# Side-chain swaps in a nanobody against dihydroneopterin aldolase

The target is bacterial 7,8-dihydroneopterin aldolase, an enzyme of folate biosynthesis. The site is a largely helical surface, rich in acidic side chains and edged by loops.

Target sequence: MDKIRINNLKFFTKNGVLAEEKRLGQQVEIDLEMQLSLAEAGRTDDVTQTVNYAEVNELIAQRVNNHSYDLIEGLASAILDDISADYQEQLNKIIIKIRKYSVPMPGLFDNIEIEMEREV

Starting nanobody: EVQVVESGGGLVQPGGSLRLSCAASGFSSSYIIRNIAWYRQAPGNQHERVAIIYRLGSTYYRDSVKGRFTISRDNAKNTGYLQMNSLKSEDTAVYYCATRLLDLSSPPPSKEYWGQGTQVTVSS

Predicted structure:
Amino acid sequence: MDKIRINNLKFFTKNGVLAEEKRLGQQVEIDLEMQLSLAEAGRTDDVTQTVNYAEVNELIAQRVNNHSYDLIEGLASAILDDISADYQEQLNKIIIKIRKYSVPMPGLFDNIEIEMEREV
Amino acid sequence: EVQVVESGGGLVQPGGSLRLSCAASGFSSSYIIRNIAWYRQAPGNQHERVAIIYRLGSTYYRDSVKGRFTISRDNAKNTGYLQMNSLKSEDTAVYYCATRLLDLSSPPPSKEYWGQGTQVTVSS
């Protein structure tokens, strides 16, 4: 299955369970993979045979910037819901990764990353 | 309450043209119209999507109408349009406007609102 990937969208959000996370905010990064056939777009050079990733980026930004979530799983689920609703006729599967960097806990790691997927 | 109202249907001869309008209203400024789509249903058939337009202007058409129909939207008026040219008897159907609205003040998903339909009849 062919894919469009939007790699490493960067946002500053006020998500999280801890009061400090919500008050201070934190950087998150988002990867999105959209699975669809690109064969017809490639054969015809026709923009209508593919998905405009600018439209998708705007949708992600709207969700991220207008809501606060306790868990990045909640944010991921909301984004998957929005994209699935908008693109149910064009996409087969969506995979989202969200990385959270400012995690206030002991340990030697760069981030926490979740990966969630949705059949469309 | 959100309302979607179609207009512009009617009787036309083969080769003729019609312009359908879809007006969405009854919602606050926290709502964004994500896409506007036109569906049609002939008697005995299921709904089929004929065209859709997304917020930034991306459009998609059913193959059978590509080149003859043009979908557009006026975001300031919350209105979508379907210009139907070179109409054929096969285009006879009830045409429905469906709008997908994202309420920025509500949790997902966005919701799809449908009008009651407008009849298009292409006949000699």

None of these binders has been made or tested, so all structures and outcomes are computed. Numbering runs sequentially along each chain, without an antibody scheme.

Each variant is compared with the template, the best design so far, and its swaps are kept only if it does better. Swapped residues always belong to the binder, and the residues they touch to the target.

## R34K + S110M

Q: Arg34 in CDR1 forms salt bridges with target Glu58 and Asp86 and contacts Leu59 and Gln62. Ser110 in CDR3 grazes Asp82, Ala85 and Asp86. What do lysine and methionine do?

A: The variant is far less likely to bind, by the model, and has no reliable pose. Lysine keeps the charge, so arginine's shape may matter, though methionine could also be responsible.

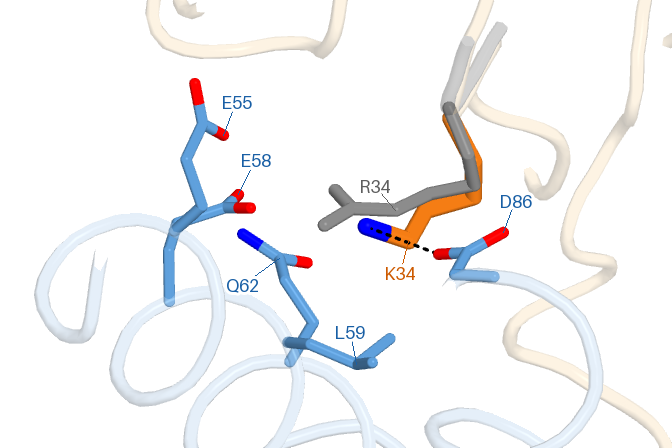
R34K near target Glu58 and Asp86, with the old side chain gray, the new one orange and target residues blue. Only one of the repeated predictions is pictured each time, with dashes for its possible hydrogen bonds; the text goes by what most predictions agree on, which may be fewer bonds.

## R34L + L102R

Q: What if Arg34 trades its salt-bridging side chain for leucine, while CDR3's Leu102, which brushes target Leu59, Gln62, Arg63 and Asp82, becomes arginine?

A: Affinity is expected to fall sharply. No convincing complex emerges, so an arginine at 102 apparently cannot stand in for the one at 34.

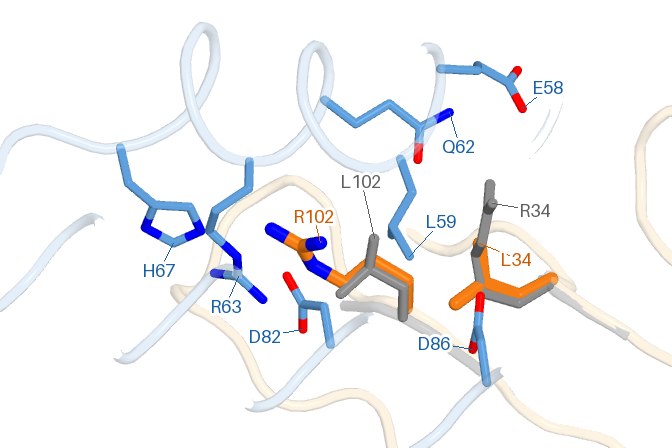
R34L + L102R laid onto the template's pose, near target Glu58, Arg63 and Asp86.

## R34A

Q: How does the binder fare when Arg34, partner to target Glu58 and Asp86, is simply trimmed to alanine?

A: By the model, it is less likely to bind, and its placement is uncertain. This lone swap suggests that a long, positive side chain helps anchor CDR1 among the acids.

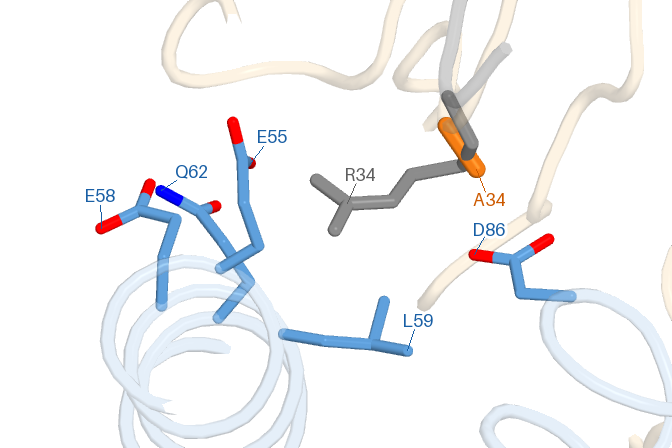
R34A beside target Glu58, Leu59 and Asp86.

## R55L + L56G

Q: In CDR2, Arg55 pairs with target Glu58, while Leu56 rests on Ala54 and Glu55, its backbone bonding to the latter. What happens with leucine and glycine?

A: The pair is expected to reduce affinity greatly, and no dependable pose results. Lost charge, lost packing or a floppier loop could each contribute.

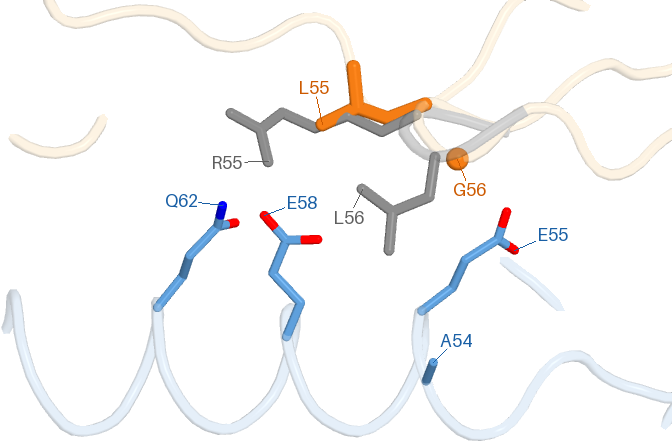
R55L + L56G beside target Ala54, Glu55 and Glu58.

## S58K

Q: Ser58 in CDR2 hydrogen-bonds to target Asn52 and Glu55. How does lysine compare?

A: Binding becomes much less likely, by the model, with no clear pose to inspect. Despite the nearby acid, lysine is probably too long to replace a close-range hydroxyl bond.

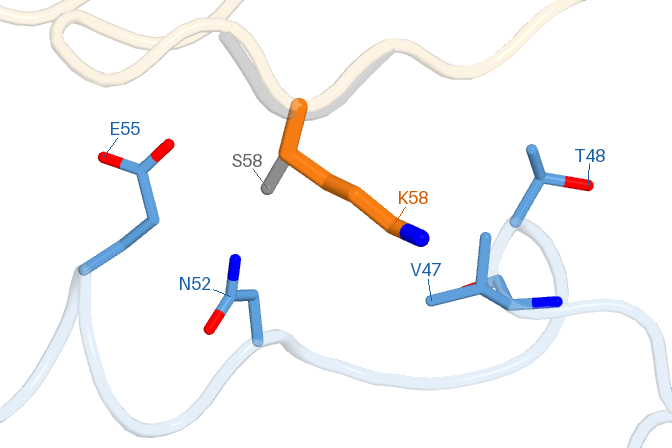
S58K laid onto the template's pose, near target Asn52 and Glu55.

## Y54N + S58L

Q: Tyr54 in CDR2 lies against target Glu55, Asp86 and Tyr87, bonding to Gln90 and the Asp86 backbone. What if it becomes asparagine, while Ser58, partner to Asn52 and Glu55, becomes leucine?

A: A large loss of affinity is expected. The binder finds no settled position, perhaps because asparagine lacks the reach and leucine the hydroxyl.

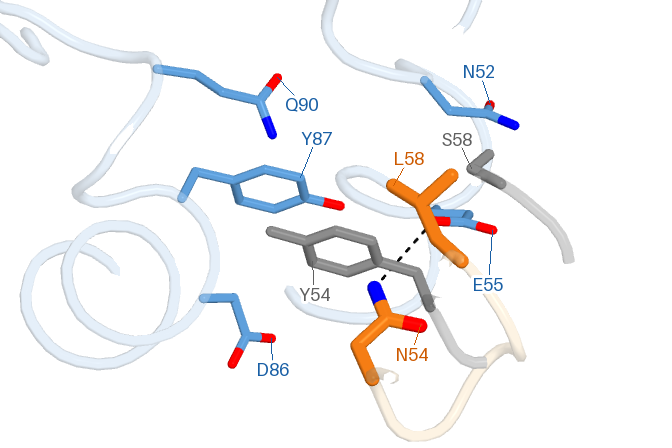
Y54N + S58L beside target Glu55, Asp86 and Tyr87.

## Y54R + S106G

Q: Tyr54 spans target Glu55, Asp86, Tyr87 and Gln90, and the backbone of CDR3's Ser106 bonds to His67. What follows from arginine and glycine?

A: This variant is more likely to bind, by the model, and becomes the template. Arg54 retains tyrosine's hydrogen bonds and Tyr87 contact, while Gly106 only skims Gln62 and Asn66.

The pose shifts: binder Asn35 now bonds to Asp86 and binder Tyr60 to the Glu89 backbone, while binder Arg34 loses its bridge to Glu58. Extra positive charge plausibly suits this acidic patch, but neither swap can be credited alone.

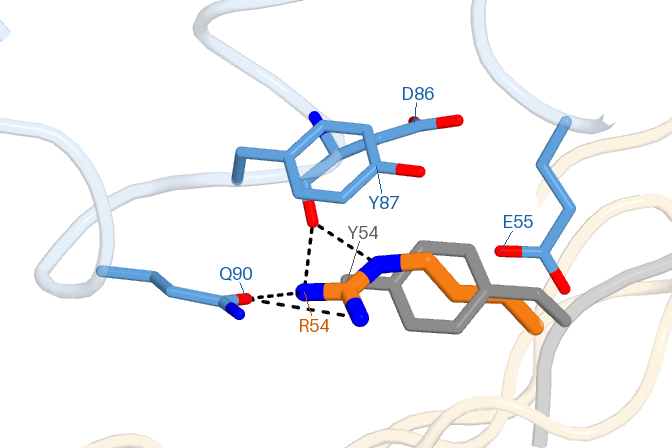
Y54R beside target Asp86, Tyr87 and Gln90.

## G106S + P108D

Q: Gly106 has little contact, while Pro108 in CDR3 sits against target Leu59, Gln62 and Arg63. What about serine and aspartate?

A: They are expected to reduce affinity. Ser106 makes a backbone bond to Asn66, and Asp108 keeps only proline's backbone bond to Arg63. Another acid may be unwelcome on this surface, though contacts also change elsewhere.

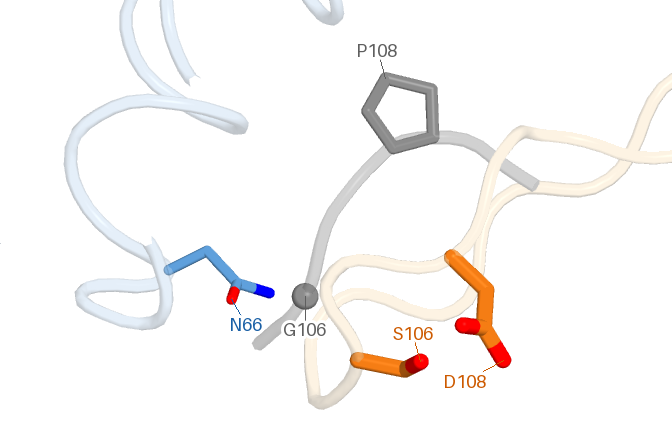
G106S + P108D near target Asn66, with the old binder laid onto the new pose.

## L102R + P108S

Q: Leu102 now leans on target Glu58 and Gln62, and Pro108 on Leu59, Gln62 and Arg63. How do arginine and serine fare?

A: The model makes this variant less likely to bind. Ser108 retains just the backbone bond to Arg63, and Arg102 presses against that same positive residue, suggesting charge repulsion.

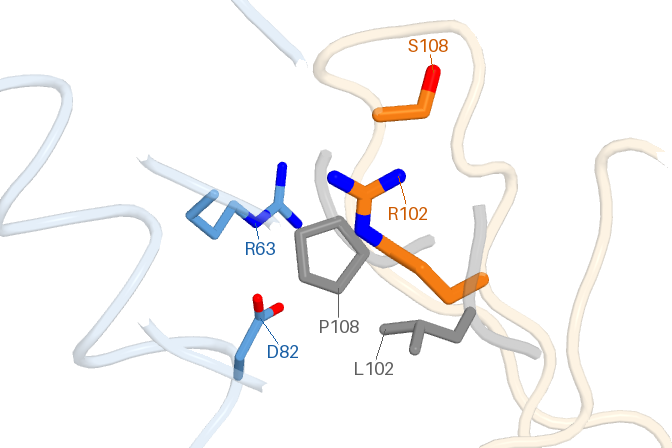
L102R + P108S near target Arg63 and Asp82, with the old binder laid onto the new pose.

## R54Y + L56G

Q: Arg54 contacts target Asp86, Tyr87 and Gln90, and Leu56 covers Ala54 and Glu55. What if tyrosine returns and the leucine becomes glycine?

A: Expected affinity drops steeply, leaving no trustworthy pose. Both variants with Gly56 fare badly, hinting that leucine's packing matters, though neither isolates it.

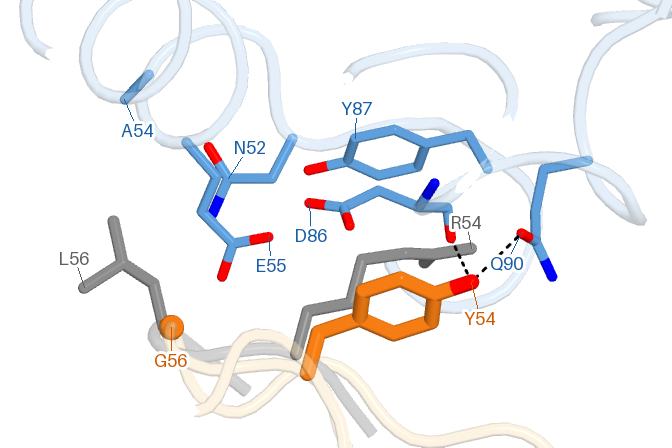
R54Y + L56G beside target Ala54, Glu55 and Tyr87.

## R54Y + L102R

Q: Suppose Arg54, by target Tyr87, reverts to tyrosine while Leu102, on Glu58 and Gln62, becomes arginine. What then?

A: The result is far less likely to bind, by the model. Tyr54 regains its original contacts, the pose shifts, and binder Asn35 lets go of Asp86. Arg102 bridges to Asp82 but again crowds Arg63. Repulsion and the altered pose may both cost something.

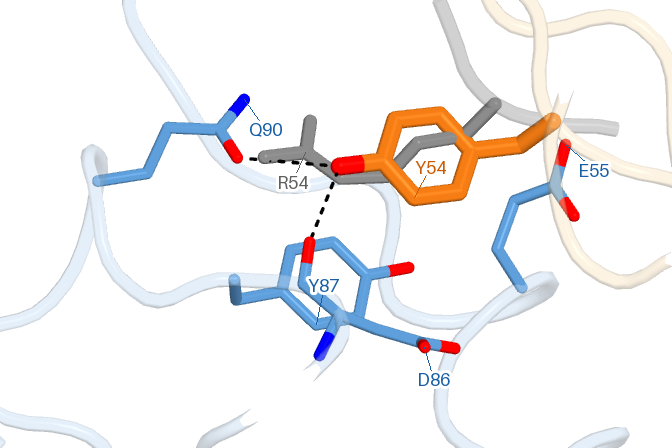
R54Y beside target Glu55, Asp86 and Tyr87.

## L102M

Q: What does methionine do in place of Leu102, against target Glu58 and Gln62?

A: Predicted affinity is essentially unchanged, so leucine stays. Met102 rests on Glu58, suggesting that another neutral side chain of similar size is tolerated.

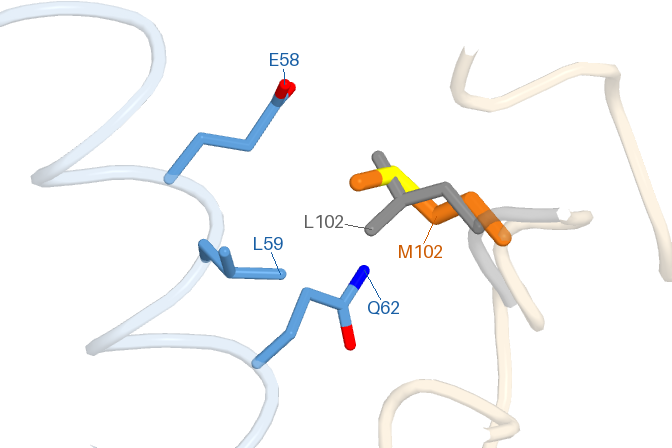
L102M beside target Glu58, Leu59 and Gln62.

## N35Y + L104F

Q: Asn35 in CDR1 hydrogen-bonds to target Asp86, and Leu104 in CDR3 scarcely reaches Gln62. What comes of tyrosine and phenylalanine?

A: Together they are expected to enhance affinity, and both enter the template. Tyr35 lies against Asp86, while Phe104 meets Glu58 and makes a backbone bond to Asn66. Binder Arg34 gains a salt bridge to Asp82, and binder Pro108 leaves Arg63. The rings may fill the interface better, though their shares are unknown.

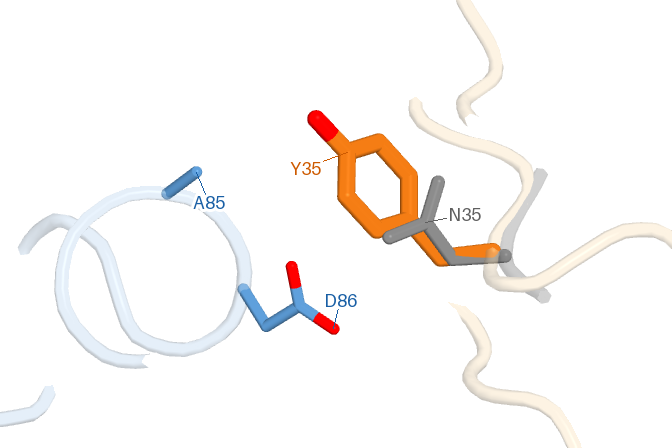
N35Y beside target Ala85 and Asp86.

## Y35A

Q: What if Tyr35, resting on target Asp86, is cut to alanine?

A: Binding is less likely, by the model. Ala35 hardly reaches Asp86, and although binder Arg100 gains a salt bridge there, the ring's packing appears to be worth more.

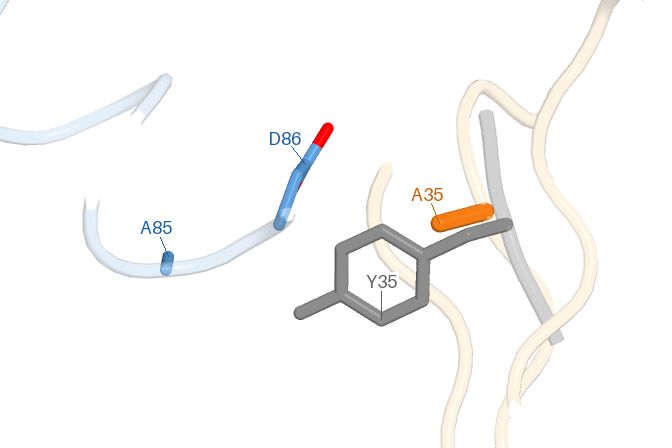
Y35A beside target Ala85 and Asp86.

## P108S

Q: Pro108 now sits against target Gln62 and His67. What does serine do on its own?

A: This swap is expected to enhance affinity and joins the template. Ser108 hydrogen-bonds to Gln62 and, through its backbone, to His67. Binder Phe104 and Gly106 also gain contacts with Gln62, so a hydroxyl and a freer backbone may help the loop settle. The earlier loss with P108S involved both Arg102 and a different template.

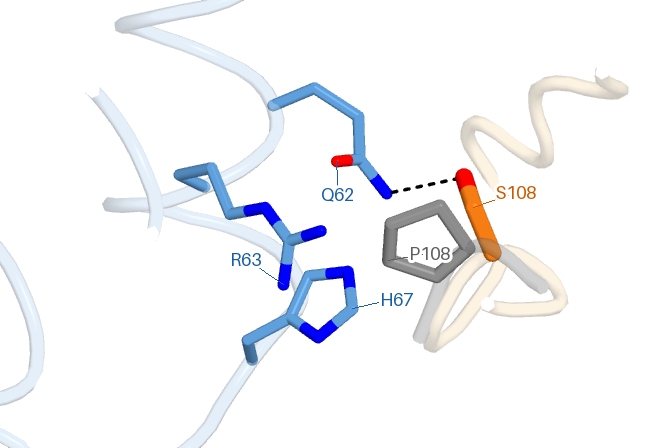
P108S beside target Gln62, Arg63 and His67.

## Y35V + F104H

Q: Tyr35 covers target Asp86, and Phe104 contacts Glu58, Gln62 and Asn66. How do valine and histidine compare?

A: By the model, the variant is much less likely to bind. Val35 still touches Asp86, but His104 offers only a hydrogen bond to Gln62, and binder Arg62 loses its salt bridge to Glu89. Reduced aromatic packing at either position is a plausible cause.

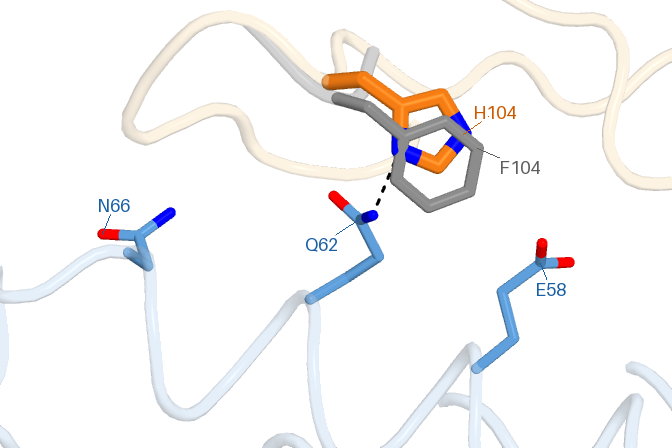
F104H beside target Glu58, Gln62 and Asn66.

## N35Y + Y54R + L104F + S106G + P108S

The best design overall carries these swaps. By the model, it is far more likely to bind than the starting nanobody, and its interface is predicted with confidence.

Final sequence: EVQVVESGGGLVQPGGSLRLSCAASGFSSSYIIRYIAWYRQAPGNQHERVAIIRRLGSTYYRDSVKGRFTISRDNAKNTGYLQMNSLKSEDTAVYYCATRLLDFSGPSPSKEYWGQGTQVTVSS

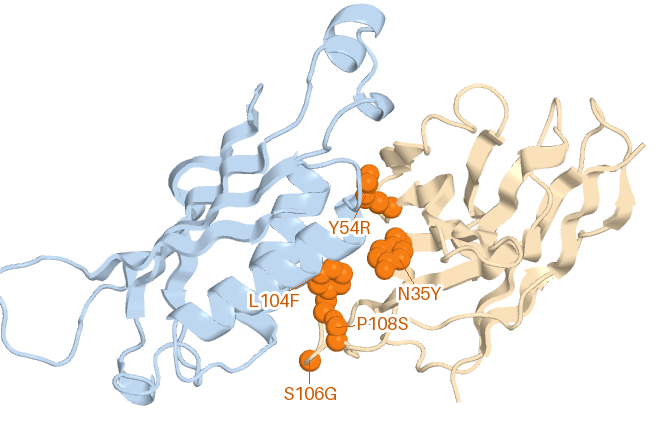
The whole final complex, with the target pale blue, the binder pale orange and side chains that differ from the start as orange spheres.

## What this target wants

The predictions favor arginines facing the acidic surface: binder Arg34 bridging to target Asp82 and Asp86, Arg54 lying along Glu55, Asp86 and Tyr87, and Arg55 paired with Glu58. The binder's Leu56, Gly57 and small, polar Ser58 hold target Glu55 through hydrogen bonds, while its Tyr60 and framework Arg62 engage Glu89.

They also favor aromatic bulk, with binder Tyr35 over target Asp86 and Phe104 over Glu58 and Gln62. Around target Gln62, the preferred CDR3 has leucine or methionine at 102, glycine at 106 and serine at 108. Support for binder positions 54, 55, 56, 104 and 106 comes only from paired swaps.

The predictions argue against replacing the binder's Arg34, shrinking its Tyr35, or putting glycine at 56, a bulky residue at 58 or aspartate at 108. Even on this acidic site, positive charge needs a suitable place: lysine at 58 fares poorly, as does every variant with arginine at 102, near target Arg63.